# Designing a nanobody against holo-[acyl-carrier-protein] synthase

The target is holo-[acyl-carrier-protein] synthase from Eggerthellaceae, possibly a single domain of it.

Target sequence: MIIGIGTDILEHEQLAALDGKWDDAFFRRTFTPAEHAEALASTNPLHYFAGRFCVKESVIKAFNGWAETAQMKDIETLSDPTGEPRVYMRGALEGVLPDDTHVHVSISHDKHFSVAFVVGERP

Starting nanobody (the binder), numbered sequentially along the chain like the target: EVQLVESGGGLVQPGGSLRLSCAASGRTFGIRYLGWFRQAPGKGRELVASIFRSVADTYYPDSVEGRFTISRDNAKRMVYLQMNSLRAEDTAVYYCAASAGVYFGKLPDYWGQGTQVTVSS

This is the structural model for those sequences.
Amino acid sequence: MIIGIGTDILEHEQLAALDGKWDDAFFRRTFTPAEHAEALASTNPLHYFAGRFCVKESVIKAFNGWAETAQMKDIETLSDPTGEPRVYMRGALEGVLPDDTHVHVSISHDKHFSVAFVVGERP
Amino acid sequence: EVQLVESGGGLVQPGGSLRLSCAASGRTFGIRYLGWFRQAPGKGRELVASIFRSVADTYYPDSVEGRFTISRDNAKRMVYLQMNSLRAEDTAVYYCAASAGVYFGKLPDYWGQGTQVTVSS
Repeated sequence: MIIGIGTDILEHEQLAALDGKWDDAFFRRTFTPAEHAEALASTNPLHYFAGRFCVKESVIKAFNGWAETAQMKDIETLSDPTGEPRVYMRGALEGVLPDDTHVHVSISHDKHFSVAFVVGERP
Repeated sequence: EVQLVESGGGLVQPGGSLRLSCAASGRTFGIRYLGWFRQAPGKGRELVASIFRSVADTYYPDSVEGRFTISRDNAKRMVYLQMNSLRAEDTAVYYCAASAGVYFGKLPDYWGQGTQVTVSS
């Protein structure tokens, strides 16, 4: 049973002024240390950050009402060993979703845009 | 179209407090941030507070950190700025602003008309 759907799209130009300024307050407040480390290890950190930002927004949209007290860094997306993105609910969001909730995420990008799609489901 | 209307400005003594209000109307879908900017005579507009529409995240520059607090009431489509411990250098026109962007380092897409705040003995 699908319990939530969210999507978000972001133009990379929206972040262009911050490219290379990874210690800026925006990045430090929005992304966890682990997300930051993965971004800096990637071939294009700006695009990596854009995709992960889209996931945070998509999760908020998918689980409207549960995320109202959250901060952006409470939604963490890290690559598993196969390179697939996995979403973790941290801080104020720990234990907030119903038990047995399965969160699926997909991220795509081209030269100009990143997009994320999030589905929450239960058996 | 988004329309923003500020209120609550005025004259206040140093050390005093004011609360600014901003009413948002129109097509607010797609707005990610709401915030307050100020412009002193002869200077450019300066961000003083911003808040995500969807989550609790806020941002303040060092010049107002600890003195100013932004908040919102999404049901009433309102954003507020509580200004405490006011100083003469806080004298400016204060603007409510809204953005579809992801951070307040860029100029916002929508602006109110502004409300004057004057801090004087």

All structures here are computed, and every effect on binding is a prediction drawn from them rather than a measurement.

## CDR3 beside target Q14 and L18

The first variant changes the binder's CDR3 from G to S at position 101 and from Y to V at position 103. G101 only grazes target Q14, while Y103 lies against target L18 and F26. The variant ranks better, and both mutations are carried forward. S101 still just brushes Q14, and V103 keeps L18 but no longer reaches F26. A compact hydrophobic residue may suit this helical surface, or serine may steady the loop, but their contributions cannot be separated.

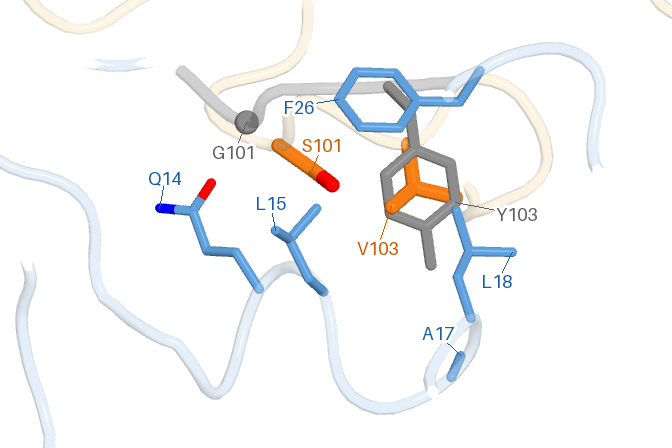
G to S at binder position 101 and Y to V at 103 near target Q14, L15, L18 and F26, with old side chains gray, new ones orange and target residues blue. Throughout, dashed lines are the polar contacts of just the one model drawn; some don't hold up in repeat predictions, and the text doesn't count them.

Next comes S to T at position 101, where the serine lightly touches target Q14. Predicted affinity falls, and the variant has no reliable modeled pose, so its contacts are unknown. Threonine's branch might constrain the loop, though so faint a contact explains little.

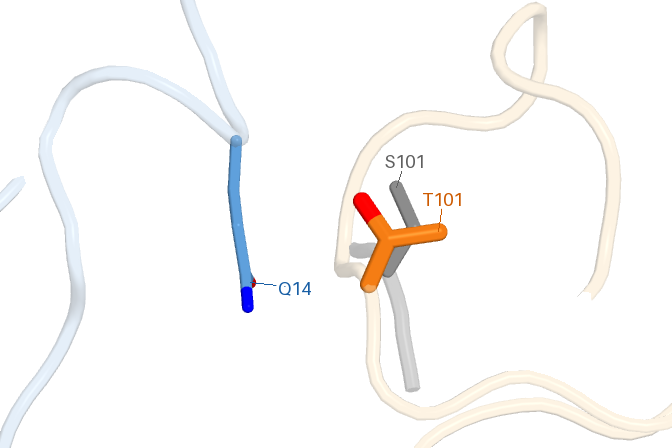
S to T at binder position 101, with target Q14.

## CDR1 and CDR2 around target E57 and M72

In CDR2, S54 forms a hydrogen bond with E57 on a target helix. Mutating S to E at position 54 is predicted to destabilize the complex severely, and the binder can no longer be placed with confidence. The likely reason is that a small hydrogen-bond donor gives way to a longer, negative side chain beside another negative charge.

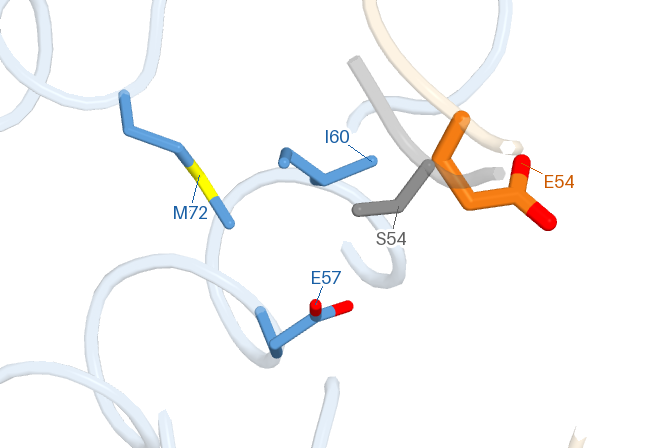
S to E at binder position 54, with target E57, I60 and M72.

Another variant pairs R to T at position 32, in CDR1, with A to I at position 56, in CDR2. R32 forms salt bridges with target D8 and E57 and a hydrogen bond to the backbone of target I9. A56 rests on target T69 and bonds backbone to backbone with target A70. The pair comes out behind in the prediction, with an uncertain pose. Threonine lacks arginine's reach and charge, and isoleucine may crowd the target loop, so either could be responsible.

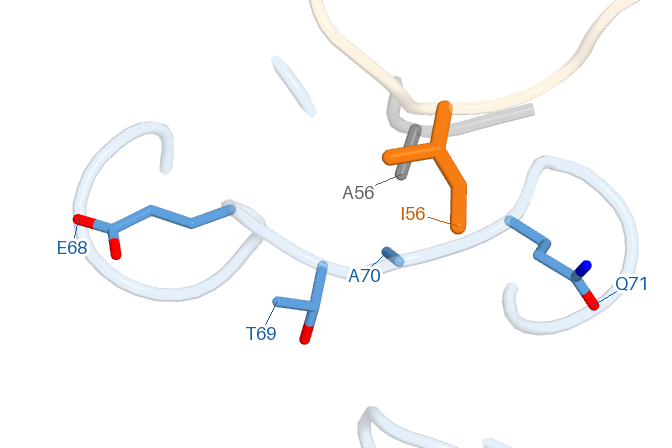
A to I at binder position 56, with target E68, T69, A70 and Q71.

Within CDR2, F to I at position 52 is combined with D to V at position 57. Binder F52 sits against target F53 and M72, while binder D57 touches target Q71 and M72 and forms a hydrogen bond to the M72 backbone. Computed binding goes down sharply, and no dependable pose emerges. Losing the aromatic ring, the polar side chain or both could account for it.

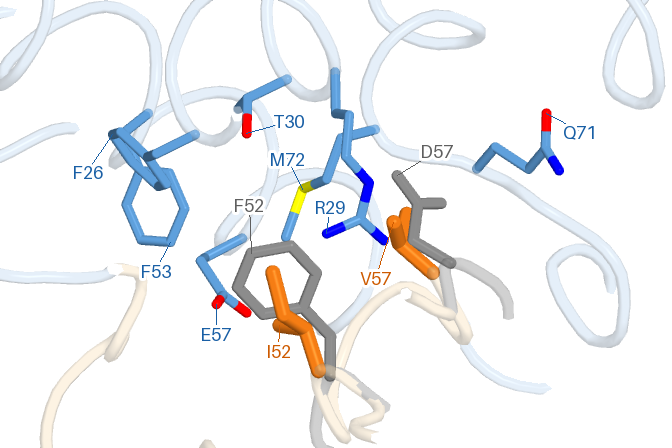
F to I at binder position 52 and D to V at 57, laid onto the earlier design's pose, with target F26, R29, F53, Q71 and M72.

## The CDR2 and CDR3 surfaces

Binder V103 contacts target L18. With V to K at position 103, the variant ranks far worse than the best design so far, and its placement is unresolved. A charged, flexible lysine is probably a poor partner for this leucine, since covering its amino group would cost favorable interactions with water.

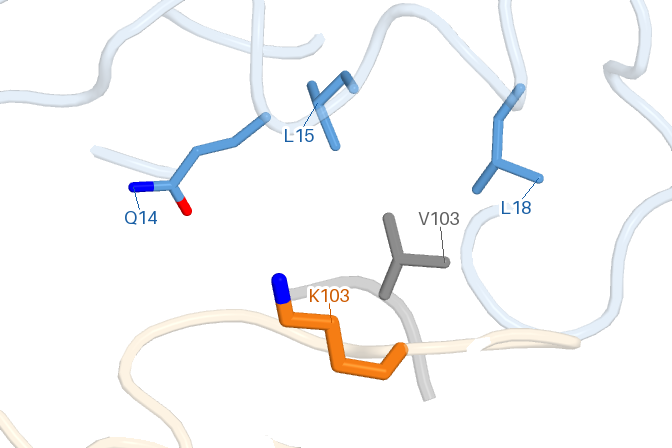
V to K at binder position 103, laid onto the earlier design's pose, with target Q14, L15 and L18.

The following variant carries A to G at position 56 and D to N at position 57, residues that together lie along the target stretch from T69 to M72. Predicted affinity drops, and the model settles on no trustworthy arrangement. Glycine removes a methyl group and loosens the backbone, while asparagine removes a charge. Either might disturb the hydrogen bonds along this stretch.

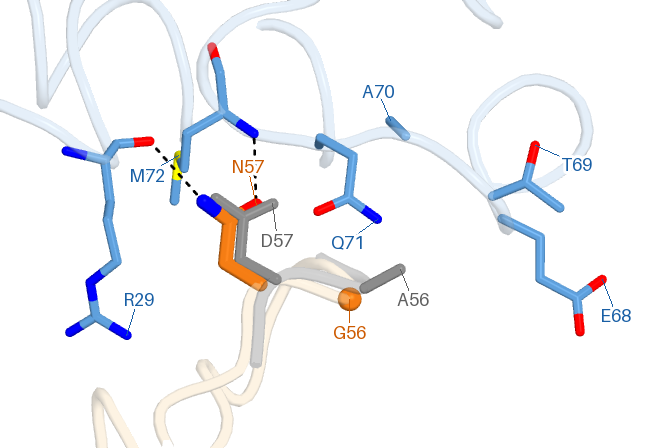
A to G at binder position 56 and D to N at 57, with target R29 and T69 through M72.

A to R at position 56 is then joined by S to N at position 101. The alanine contacts target T69 and A70, and the serine skims target Q14. This combination comes out far behind in the prediction and lacks a credible pose. Both replacements are larger, which suggests crowding without showing where.

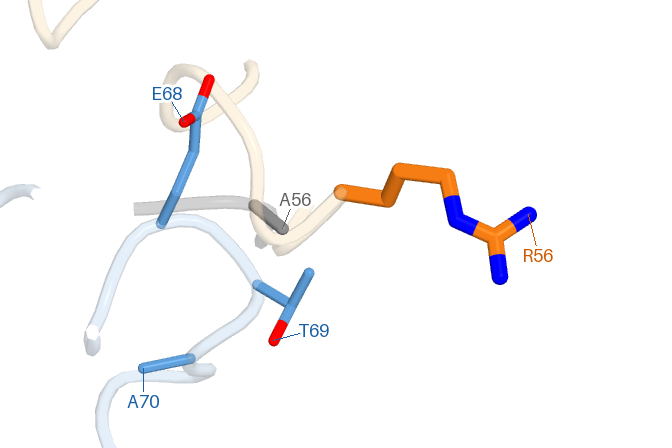
A to R at binder position 56, with target E68, T69 and A70.

In CDR3, S to R at position 101 accompanies V to N at position 103, replacing the residues next to target Q14 and L18, respectively. The variant ranks worse, and its binding geometry is unclear. Asparagine offers L18 a polar amide in place of a hydrocarbon surface, a plausible cost, although the bulky arginine may also contribute.

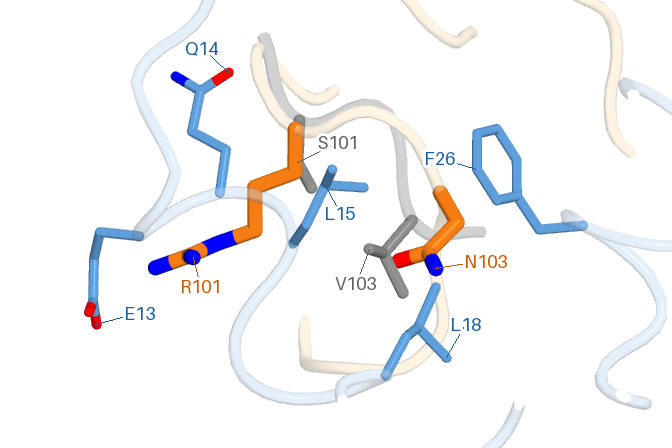
S to R at binder position 101 and V to N at 103, with target Q14, L15, L18 and F26.

## Around target R29 and the T69 loop

Two binder residues meet R29 on a target helix: T58 through a hydrogen bond from its own backbone, and F104 through packing. Mutating T to F at position 58 and F to A at position 104 is predicted to destabilize the complex greatly. With no reliable pose, this variant alone cannot distinguish the effect of adding one ring from that of removing the other.

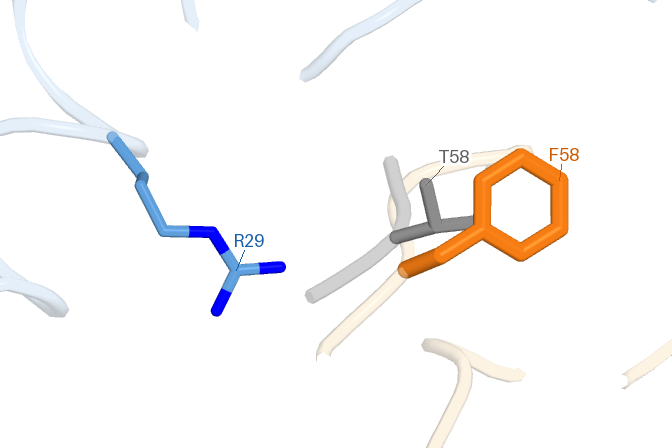
T to F at binder position 58, with target R29.

A to F at position 56 now alters only the residue that touches target T69 and bonds to the A70 backbone. Computed binding goes down, and the pose is doubtful. Isoleucine, glycine and arginine here also appeared in lower-ranking variants, though always with a second mutation. Alanine may be small enough to let the backbones meet while remaining less flexible than glycine.

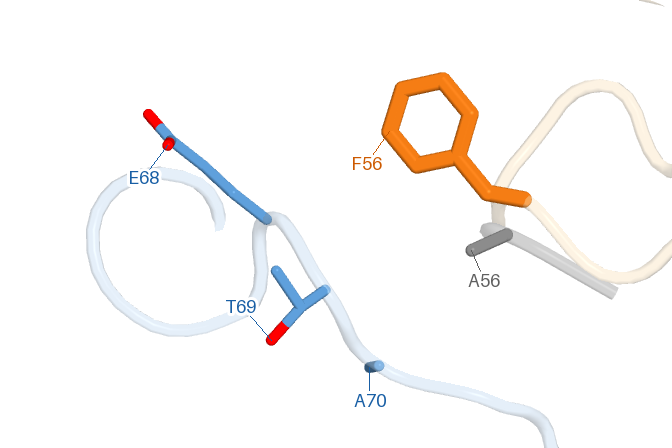
A to F at binder position 56, with target E68, T69 and A70.

Its neighbor V55 nestles against target I60 and M72. After V to N at position 55, predicted affinity falls and the binder's position becomes uncertain. These target side chains are hydrophobic, so an amide placed between them would probably lose water without finding good hydrogen-bond partners.

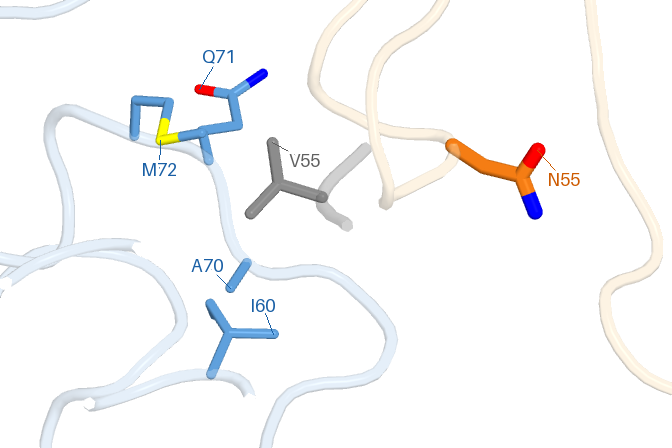
V to N at binder position 55, laid onto the earlier design's pose, with target I60, A70, Q71 and M72.

T to F at position 58 is next made on its own, at the residue whose backbone bonds to target R29. It ranks far worse, again without a well-defined pose. This mutation therefore suffices for a large predicted loss, and the earlier pairing says little about binder F104. Phenylalanine has the same backbone groups as threonine, so the ring may act indirectly, by crowding its surroundings or shifting the chain.

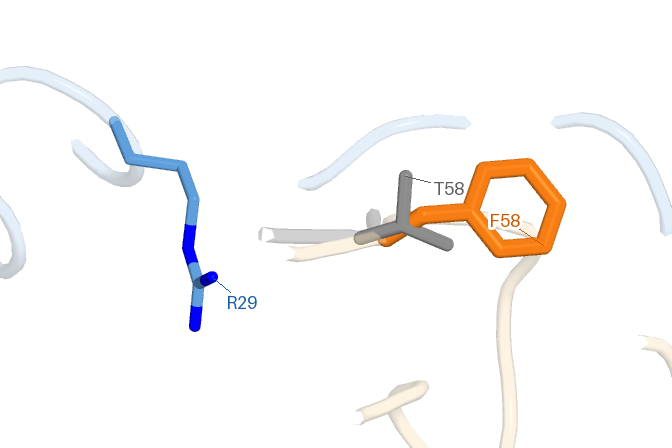
T to F at binder position 58, with target R29.

## CDR3 at target F26 and F53

Binder V102 sits among target L15, F26 and F53. Changing V to P at position 102 is predicted to stabilize the complex, and this becomes the best design so far. Proline keeps those contacts and also reaches L10 on a target strand. Elsewhere, binder R32 now leans on target F53, and the backbone of binder S101 forms a hydrogen bond with target Q14. Proline's ring is nonpolar and restricts the backbone, so it may hold CDR3 in a shape that fits this hydrophobic patch.

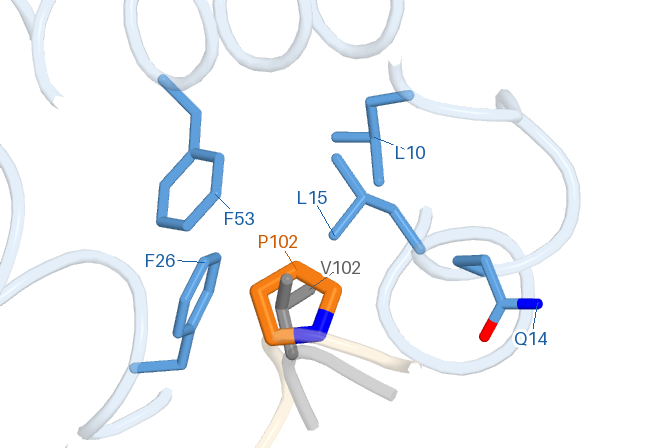
V to P at binder position 102, with target L10, Q14, L15, F26 and F53.

## Target M72 and the nearby acidic residues

D to T at position 57 is paired with L to N at position 107. Binder D57 lies against target Q71 and M72 and bonds to the M72 backbone, while L107, in CDR3, has no persistent target contact. The variant comes out ahead in the prediction, and both mutations are kept.

T57 retains the bond to M72 and adds one to Q71, while N107 makes no lasting contact either. Binder F52 gains target F26, and the backbone of target A67 bonds with the binder's A56 backbone and R72. The bond from the S101 backbone to Q14 disappears. Threonine's hydroxyl, which can both donate and accept hydrogen bonds, is a plausible source of the gain, but no variant isolates it.

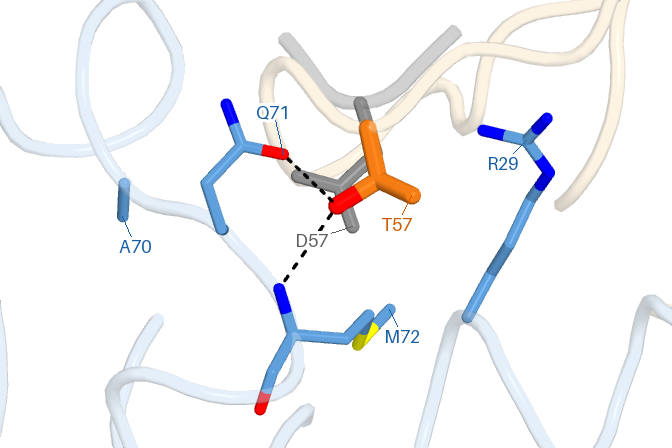
D to T at binder position 57, with target R29, A70, Q71 and M72.

Binder V55 now touches target I60, A70 and M72. With V to A at position 55, predicted affinity rises, and the alanine is carried forward. Of those partners it keeps only M72, and the bonds to target A67 are lost, but binder T57 now rests against target R29 and M72. A smaller side chain may let CDR2 settle differently. Together with the asparagine result, this suggests that nonpolar character matters more here than bulk.

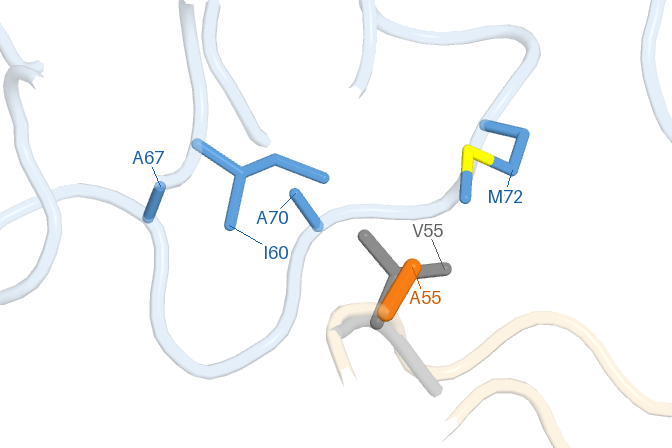
V to A at binder position 55, with target I60, A67, A70 and M72.

In CDR1, R32 bridges to target D8 and E57, bonds to the I9 backbone and lies against target F53. On mutating R to Y at position 32, computed binding goes down steeply, leaving no convincing pose. Tyrosine could pack against F53 but cannot form salt bridges. The earlier threonine also lacked a charge, so this acidic site appears to need a positive partner.

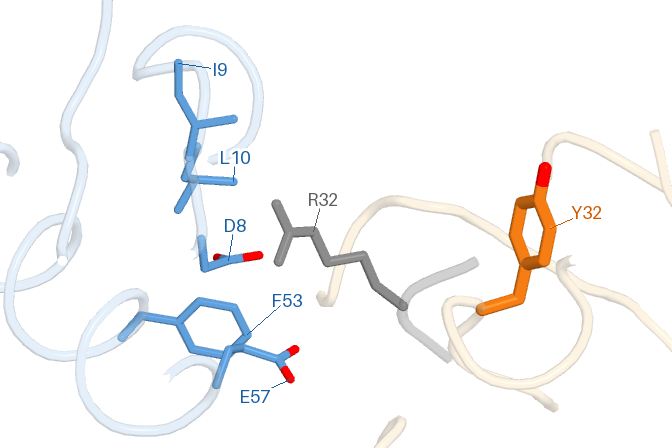
R to Y at binder position 32, laid onto the earlier design's pose, with target D8, I9, L10, F53 and E57.

Binder T57 packs against target R29 and M72 and forms hydrogen bonds with Q71 and the M72 backbone. T to N at position 57 ranks worse, so threonine stays. Asparagine bonds to the backbones of R29 and M72 and touches Q71 and M72, but loses the hydrogen bond to Q71. Binder F52 and F104 both lose target F26, and binder Y59 loses target A25. The amide seems to find local partners at the expense of packing elsewhere.

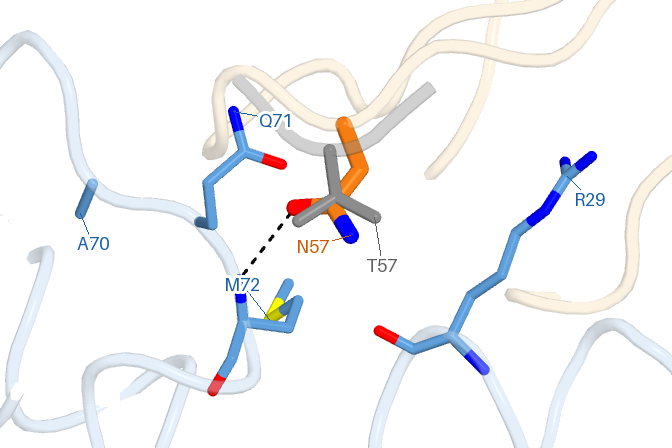
T to N at binder position 57, with target R29, A70, Q71 and M72.

## What this target wants from a binder

The best design overall carries A55, T57, S101, P102, V103 and N107. It ranks far better than the starting nanobody, and its modeled interface is confident.

Final sequence: EVQLVESGGGLVQPGGSLRLSCAASGRTFGIRYLGWFRQAPGKGRELVASIFRSAATTYYPDSVEGRFTISRDNAKRMVYLQMNSLRAEDTAVYYCAASASPVFGKNPDYWGQGTQVTVSS

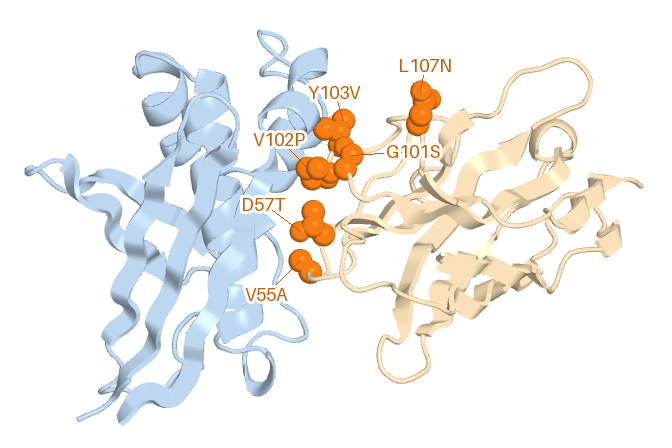
The whole final complex, with the target pale blue, the binder pale orange and side chains that differ from the start as orange spheres.

At the target's acidic site, the predictions favor arginine at binder position 32, reaching D8 and E57, and a small hydrogen-bond donor at 54, where serine meets E57. They disfavor tyrosine at 32 and, strongly, the added negative charge of glutamate at 54.

On the hydrophobic surface, they favor compact nonpolar residues in CDR3: P102 against target L10, F26 and F53, and V103 against target L15 and L18. Beside them, the small S101 ends up with a hydrogen bond to target Q14. Lysine at 103 and threonine at 101 are best avoided. Binder F52 covers target F26, F53 and M72, F104 touches F26, and Y59 touches A25, although none of these rings was changed on its own.

Along the target stretch from T69 to M72 and at R29, the predictions favor small CDR2 side chains: alanine at 55 and 56, and threonine at 57 and 58. These appear to leave room for the backbone hydrogen bonds, while T57 supplies both packing and a bond to Q71. They disfavor asparagine at 55 or 57 and a bulky ring at 56 or 58.